The target is a MerR family transcriptional regulator from Actinomycetes: MSDGYPIGDVARRLGLSVDALRYYERAGVLPPADRDAGGRRRYAEHDVHLLEVLLHLRDTGMPLAEIATFTGLVRQDPAGVPERLALLRAHREVLTARIAALTRSLGVIDGKIADYDARLTAAAGAPGAR

The starting binder is an antibody Fv, numbered sequentially along each chain: VH: QVQLQESGPGLVKPSETLSLTCTVSGFSISSYGWHWVRQAPGKGLEWLGVIYVKYPPLYNTPFTSRLTISVDTSKNQFSLKLSSVTAADTAVYYCARDDDDVIDHWGQGTLVTVSS VL: EIVLTQSPDFQSVTPKEKVTITCRASQSVRTNLHWYQQKPDQSPKLLIKHASELVSGIPSRFSGSGSGTDFTLTINSLEAEDAATYYCQQNDYLPYTFGQGTKLEIK

This is the structural model for those sequences.
């Protein structure tokens, strides 16, 4: 297949601006693109897949410095796999704890919604009641 | 024509903060990347970091705790602060511009000596 | 970090001869390898970008080649003004790094 995807197509697919995608490359959060004969950035499909994974790590709260460490370890494959696995396991634990906390918070919010609905129903049946 | 000029004290005492400013003329500072690179006497070039105006600066790893790069768009300037300096920080300091991530223009360079 | 190793460290050359300087990267930098010239008491000057692209205004006697880990700067008919130190630099991955330099002197 083909020369890969231009940076504009990748940015659209990932929901990023071109400037943001370039910044993440510079920051080492995303691996840098190859360049075609005309000097334009090109991404192979496997590069785009890796970018999608890295953005999930960002979106789930992995600090950019840790994502950059993860990306740097890809260059050391296969020797980089054990440390990357350790990073992912540590992040999974953090993410699991956040999901549990958010689930509990949602339960509290649902309880408050039910309470306020009940108060509004009672107030609607009694003029001047607040 | 792009011109870059470093300014600041040429002598800094150990443990103090080295502070330099790069004044940019010929282009708006908002359009490019802005680097600091240094060269110890008789040694090679060492990249310190870069700033792109909309984004946090990026630093070489040994300097992340001591280095601050900032920009003042109203003066078309960007700056370097390196805290807790030692004699090992004695060097010629260059500011530089990148275009599409390639450094294509360099300032004249300024020697900063760290000495009691 | 990516270490760039240049060869030779120093070379004394005769005018009009062909000079070859190499740069070897410790990991692939693809074509994100650039060459700079630094004359005594001057700031560096960009010669070649992206391994092989000659910068506007640079004499055509300079050329660059390579990709991945092995790169070459060639001066095809050395002139006296080319006496300088030459550096390769990569920007493929942070931190950006320079080679240790190759000093050319004229016999």
């Amino acid at each position: 297949m083909s020369d890969g995807y231009p940076i504009g197509d990748v940015a659209r697919r990932l929901g990023l601006s071109v400037d943001a995608l370039r910044y993440y490359e510079r920051a080492g959060v995303l691996p840098p693109a190859d360049r075609d004969a005309g000097g334009r950035r090109r991404y192979a499909e496997h590069d785009v897949h890796l970018l999608e994974v890295l953005l999930h790590l960002r979106d789930t709260g992995m600090p950019l410095a840790e994502i950059a460490t993860f990306t740097g370890l890809v260059r050391q494959d296969p020797a980089g796999v054990p440390e990357r696995l350790a990073l992912l396991r540590a992040h999974r634990e953090v993410l699991t704890a956040r999901i549990a906390a958010l689930t509990r918070s949602l339960g509290v919010i649902d309880g408050k919604i039910a309470d306020y609905d009940a108060r509004l129903t009672a107030a609607a049946g009694a003029p001047g009641a607040r | 024509q792009v011109q870059l000029q470093e300014s600041g004290p040429g002598l800094v005492k150990p443990s103090e903060t080295l502070s330099l400013t790069c004044t940019v003329s010929g282009f708006s500072i908002s359009s490019y990347g802005w680097h600091w690179v240094r060269q110890a006497p008789g040694k090679g070039l060492e990249w310190l970091g870069v700033i792109y105006v909309k984004y946090p600066p990026l630093y070489n790893t040994p300097f992340t705790s001591r280095l601050t790069i900032s920009v003042d768009t109203s003066k078309n300037q960007f700056s370097l602060k390196l805290s807790s300096v030692t004699a090992a920080d004695t060097a010629v300091y260059y500011c530089a511009r990148d275009d599409d991530d390639v450094i294509d223009h360099w300032g004249q360079g300024t020697l900063v000596t760290v000495s009691s | 970090e990516i270490v760039l190793t240049q060869s030779p460290d120093f070379q004394s050359v005769t005018p009009k001869e062909k000079v070859t300087i190499t740069c070897r990267a410790s990991q692939s930098v693809r074509t994100n390898l650039h060459w700079y010239q630094q004359k005594p008491d001057q700031s560096p000057k960009l010669l070649i970008k992206h391994a092989s692209e000659l910068v506007s205004g640079i004499p055509s006697r300079f050329s660059g080649s390579g990709s991945g880990t092995d790169f070459t700067l060639t001066i095809n008919s050395l002139e006296a003004e080319d006496a300088a130190t030459y550096y390769c630099q990569q920007n493929d991955y942070l931190p950006y790094t320079f080679g240790q330099g190759t000093k050319l002197e004229i016999k």

Every structure and outcome here comes from computation, and none from an experiment.

We begin with heavy-chain D101Y and light-chain N32M. In the starting design, our template, heavy-chain Asp101 forms salt bridges with target Arg26 and Arg41, while light-chain Asn32 only grazes target Ala33 and Arg35. This mutant's affinity is estimated to be far lower than the template's. It finds no reliable placement, so we cannot read new contacts, but lost charge pairing is a plausible cause.

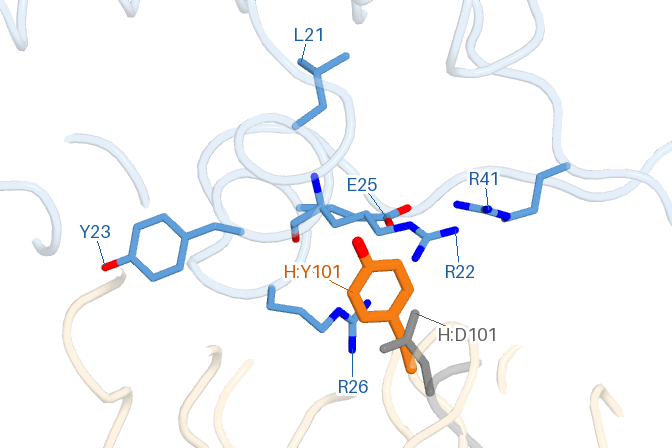
Heavy-chain D101Y near target Arg26 and Arg41, with the old side chain gray, the new one orange and target residues blue. These views use one predicted model apiece and draw its polar contacts as dashes; the text counts only contacts that most of the models share.

Next come heavy-chain D100W and D101Q, neighbors in CDR-H3. Like Asp101, Asp100 pairs with target arginines, in its case Arg22, Arg35 and Arg41. This form of the binder is predicted to grip less tightly, so we keep the template. Its pose is uncertain, but neutral side chains presumably suit this positive patch less well than the acidic pair.

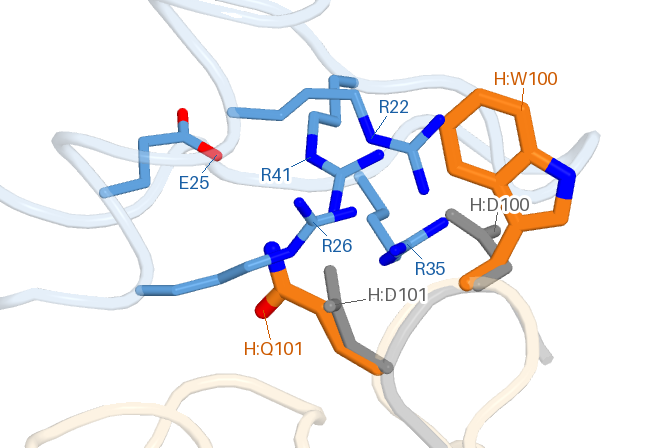
Heavy-chain D100W and D101Q laid onto the template's pose, beside target Arg22, Arg26, Arg35 and Arg41.

Now take heavy-chain Y52L with light-chain Y93A. The heavy-chain tyrosine rests against target Arg26, and the light-chain one against target Pro32, Thr71, Gly72 and Arg75. The computed effect on binding is roughly neutral, and the template stays. Light-chain Ala93 loses steady contact, but heavy-chain Leu52 touches target Tyr23 and Arg26, and heavy-chain Asp98 gains a salt bridge to that arginine. Either the gains offset the loss, or neither ring contributes much.

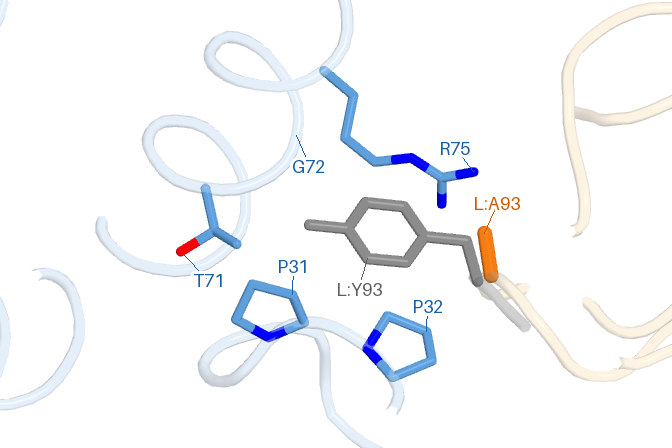
Light-chain Y93A near target Pro32, Thr71, Gly72 and Arg75.

Heavy-chain D101K and light-chain N32L revisit the aspartate that bridges to target Arg26 and Arg41, and the asparagine that skims target Ala33 and Arg35. The prediction: binding sharply down against the template. No trustworthy pose emerges. Lysine would put a positive charge among arginines, a likely penalty, though we cannot separate it from the light-chain mutation.

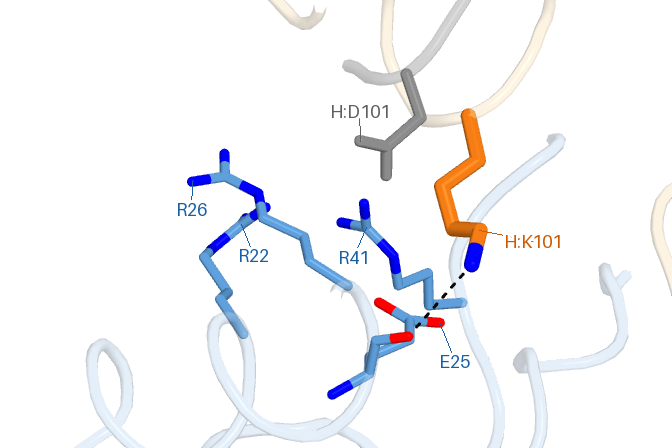
Heavy-chain D101K near target Arg22, Glu25, Arg26 and Arg41.

Heavy-chain D100F and D101S exchange the same arginine-binding aspartates for an aromatic ring and a small hydroxyl. With these in place, modelled binding is weaker than for the template. The new contacts are unresolved, but a different pair of neutral replacements giving the same result points toward the missing charge.

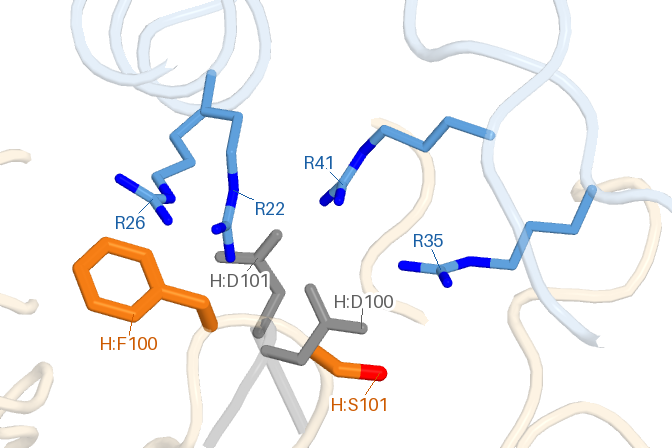
Heavy-chain D100F and D101S laid onto the template's pose, beside target Arg22, Arg26, Arg35 and Arg41.

Consider heavy-chain Y52P with D101K. Both original residues lean on target Arg26, and the aspartate also reaches target Arg41. The mutant's estimated affinity is much lower than the template's, with no dependable structure to inspect. Charge reversal is again a suspect, and proline may also distort the CDR-H2 backbone.

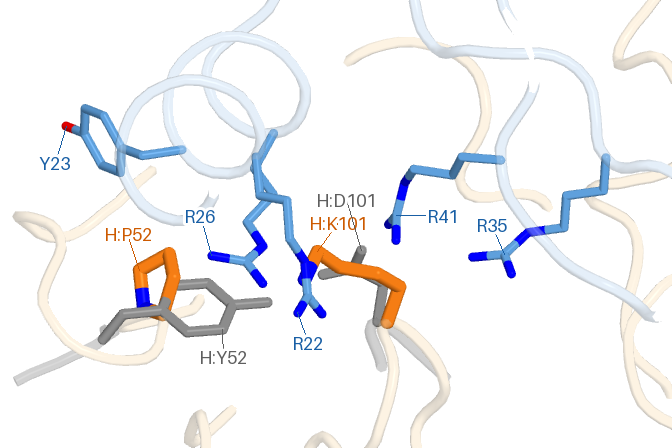
Heavy-chain D101K and Y52P laid onto the template's pose, near target Tyr23, Arg26 and Arg41.

We turn to heavy-chain K54N with light-chain S28F and R30F. Heavy-chain Lys54 has no lasting contact, and light-chain Ser28 makes a backbone hydrogen bond with target Arg75. Light-chain Arg30 bonds to the backbone of target Pro32 and Ala33 and pairs with Asp34. This mutant is expected to hold the target less tightly. Its placement is unclear, but phenylalanine cannot supply the arginine's polar bonds, which may explain the drop.

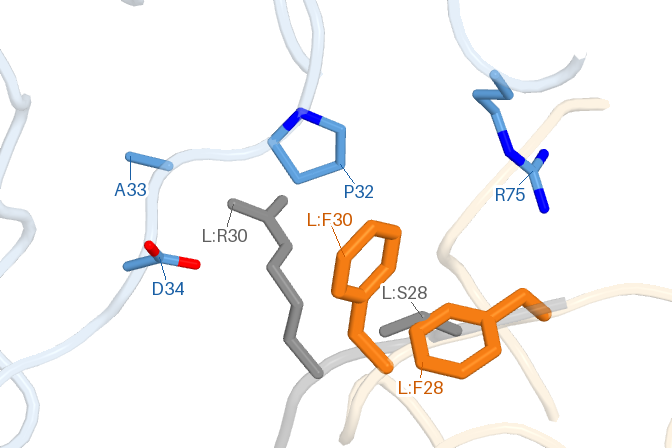
Light-chain R30F and S28F near target Pro32, Ala33, Asp34 and Arg75.

Heavy-chain D100Y and light-chain S28Y replace the aspartate facing target Arg22, Arg35 and Arg41, and the serine bonded to target Arg75. The predicted effect is an improvement, and this mutant becomes the template.

Heavy-chain Tyr100 lies against target Arg22 and makes a backbone hydrogen bond with Arg41, while light-chain Tyr28 retains the bond to target Arg75. Light-chain Asn91 gains a backbone hydrogen bond to target Arg26, and packing grows around target Tyr23 and Pro32. However, salt bridges disappear from heavy-chain Asp101 to target Arg26 and from light-chain Arg30 to target Asp34. So the charge at heavy-chain 100 seems dispensable here, with Asp101 still present, though neither mutation can take sole credit.

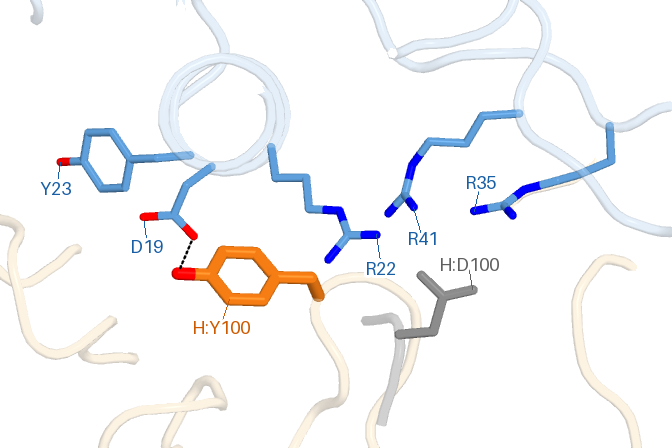
Heavy-chain D100Y near target Arg22, Arg35 and Arg41.

On this template we try heavy-chain Y55R and L58W with light-chain L94V. The original residues cover a helical stretch of the target: heavy-chain Tyr55 touches its Tyr23, heavy-chain Leu58 its Tyr23, Arg26 and Ala27, and light-chain Leu94 its Ala27. The computed result: binding far down, and no reliable pose. Added charge and altered bulk may spoil a close hydrophobic fit.

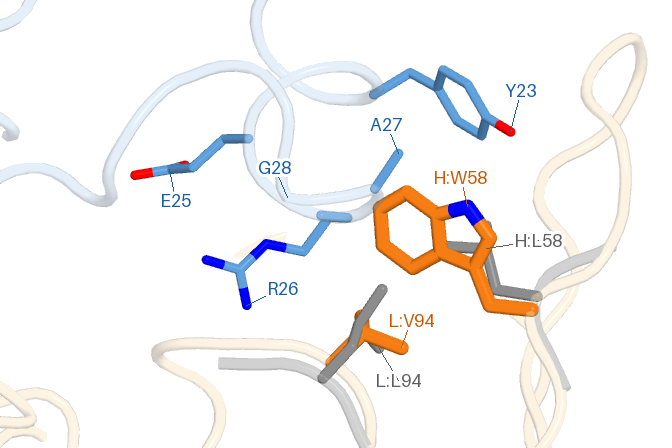
Heavy-chain L58W and light-chain L94V laid onto the template's pose, near target Tyr23, Arg26 and Ala27.

Next we combine heavy-chain L58A and Y100F with light-chain D92S. These alter that same heavy-chain leucine, the tyrosine on target Arg22, and an aspartate that touches target Pro32 and pairs with Arg75. With them in place, predicted binding is much weaker than for the template. Without a credible pose the cause stays open, though shrinking the leucine could leave a gap against the helix.

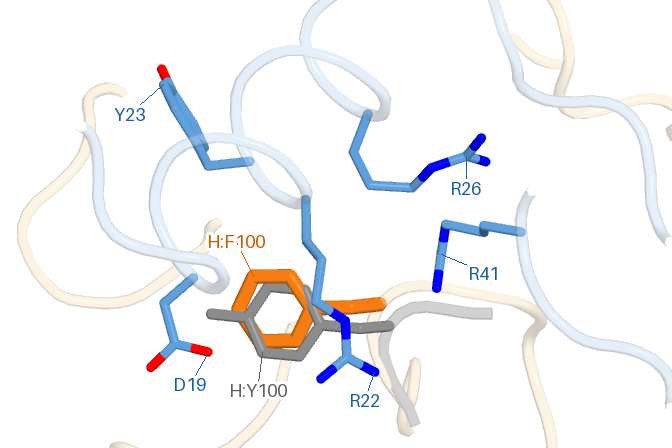
Heavy-chain Y100F near target Arg22, Tyr23 and Arg41.

What about light-chain D92L and Y93K? In this CDR-L3 pair, Asp92 meets target Pro32 and Arg75, and Tyr93 sits against target Gly72 and Arg75. Affinity is estimated to be far below the template's. We have no firm contacts, but removing an acid and adding a base beside target Arg75 could create repulsion.

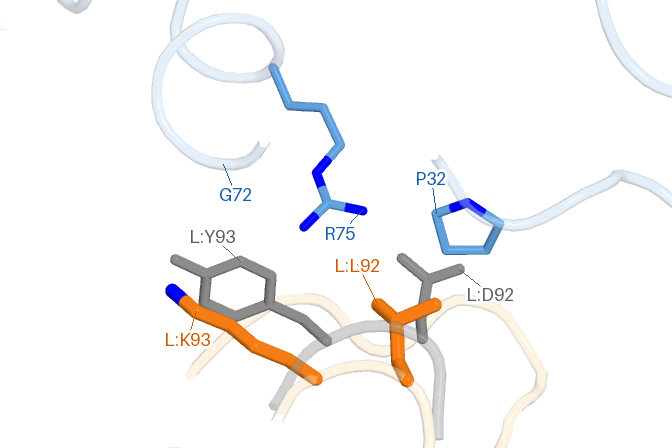
Light-chain D92L and Y93K near target Pro32, Gly72 and Arg75.

Light-chain D92L now appears with light-chain E53L and heavy-chain Y100D. Besides the aspartate paired with target Arg75, we replace a glutamate that brushes target Gly39 and the tyrosine on target Arg22. This form is predicted to grip more tightly, and becomes the template.

Heavy-chain Asp100 recovers its salt bridges to target Arg22, Arg35 and Arg41. Light-chain Leu53 settles against target Gly38, and light-chain Leu92 touches target Pro32 while making a backbone hydrogen bond with Arg26. Light-chain Tyr28 loses its bond to target Arg75, and heavy-chain Asp101 comes near the like-charged target Glu25. Restored charge pairing and nonpolar packing plausibly outweigh those costs, but their shares are unknown.

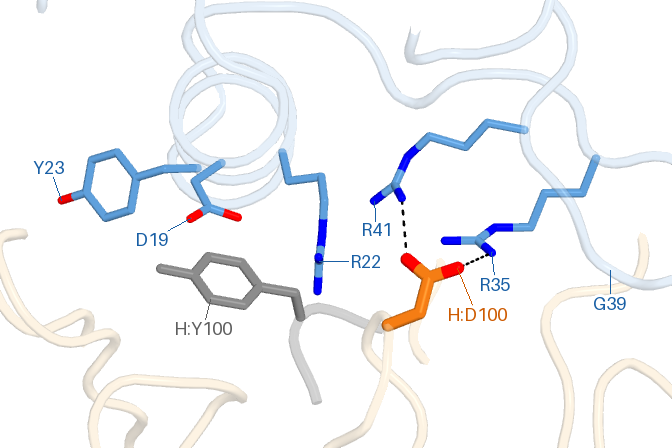
Heavy-chain Y100D near target Arg22, Arg35 and Arg41.

From here we make heavy-chain S31K with light-chain L53Q and Y93K. The serine has no stable contact, the leucine touches target Gly38, and the tyrosine touches target Pro32 and Arg75. The modelled effect on binding is a large reduction. None of the new residues holds a contact, and light-chain Gln27 and His50 let go of target Arg75 and Gly39, respectively. Both mutants carrying light-chain Lys93 fare badly, whereas the one with alanine holds level, so positive charge may matter more than the missing ring.

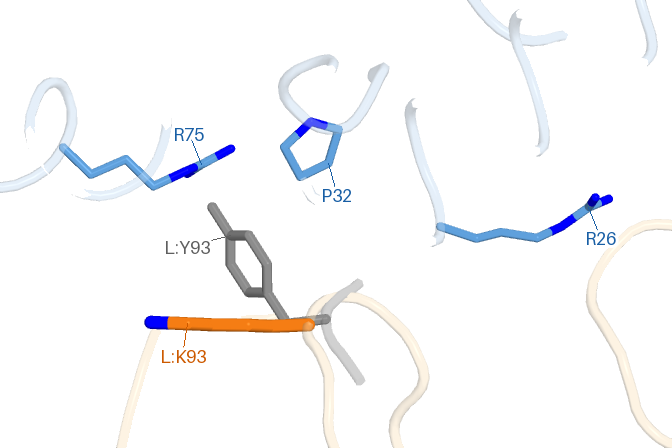
Light-chain Y93K near target Arg26, Pro32 and Arg75.

Now consider heavy-chain Y52E and Y55R with light-chain R30K. Heavy-chain Tyr52 rests on target Arg26, while heavy-chain Tyr55 covers target Ala20 and Tyr23 and bonds to the alanine's backbone. Light-chain Arg30 engages target Pro32, Ala33 and Asp34. With these mutations, binding is expected to be weaker than for the template, which we keep.

Heavy-chain Glu52 and Asp98 both gain salt bridges to target Arg26, and light-chain Lys30 still pairs with target Asp34. Yet hydrogen bonds to the backbone of target Ala20 and Ala33 vanish, as does the one from light-chain Gln27 to target Arg75. Extra salt bridges apparently do not make up for the poorer fit.

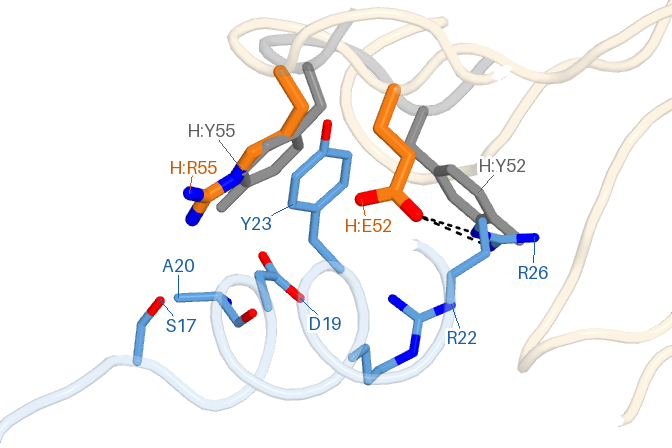
Heavy-chain Y55R and Y52E near target Ala20, Tyr23 and Arg26.

Our best design therefore carries light-chain S28Y, E53L and D92L, with heavy-chain position 100 back at aspartate: VH: QVQLQESGPGLVKPSETLSLTCTVSGFSISSYGWHWVRQAPGKGLEWLGVIYVKYPPLYNTPFTSRLTISVDTSKNQFSLKLSSVTAADTAVYYCARDDDDVIDHWGQGTLVTVSS VL: EIVLTQSPDFQSVTPKEKVTITCRASQYVRTNLHWYQQKPDQSPKLLIKHASLLVSGIPSRFSGSGSGTDFTLTINSLEAEDAATYYCQQNLYLPYTFGQGTKLEIK

Its predicted binding is far better than the start's, with moderate confidence in the modelled interface.

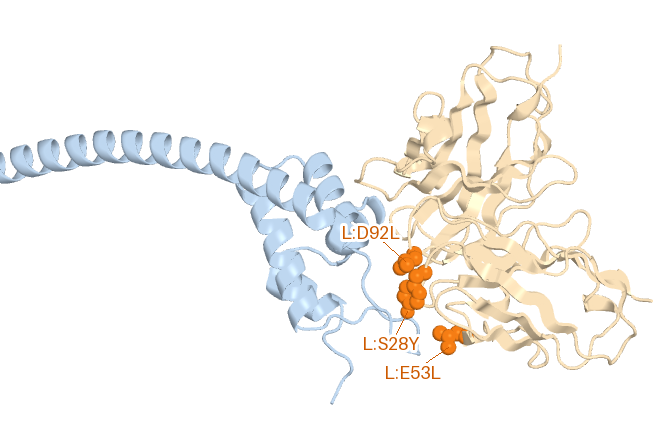
The final complex, with the target pale blue, the binder pale orange and side chains that differ from the start as orange spheres.

So what does this target want? The predictions favor aspartates at heavy-chain 100 and 101, facing target Arg22, Arg26, Arg35 and Arg41, although tyrosine can serve at 100. They favor aromatic and nonpolar cover for the target helix around Tyr23, from heavy-chain Tyr55, Pro56 and Leu58. On the light chain, they favor Arg30 for the target loop from Pro32 to Asp34, Leu53 against target Gly38, and Leu92 and Tyr93 against target Pro32. Light-chain Tyr28 is retained, but the final contacts explain no benefit from it.

Because the mutations come in groups, the cautions are inferences. The predictions argue against removing or reversing the charge at heavy-chain 101, greatly resizing heavy-chain Leu58, and placing a positive side chain at heavy-chain 55 or light-chain 93.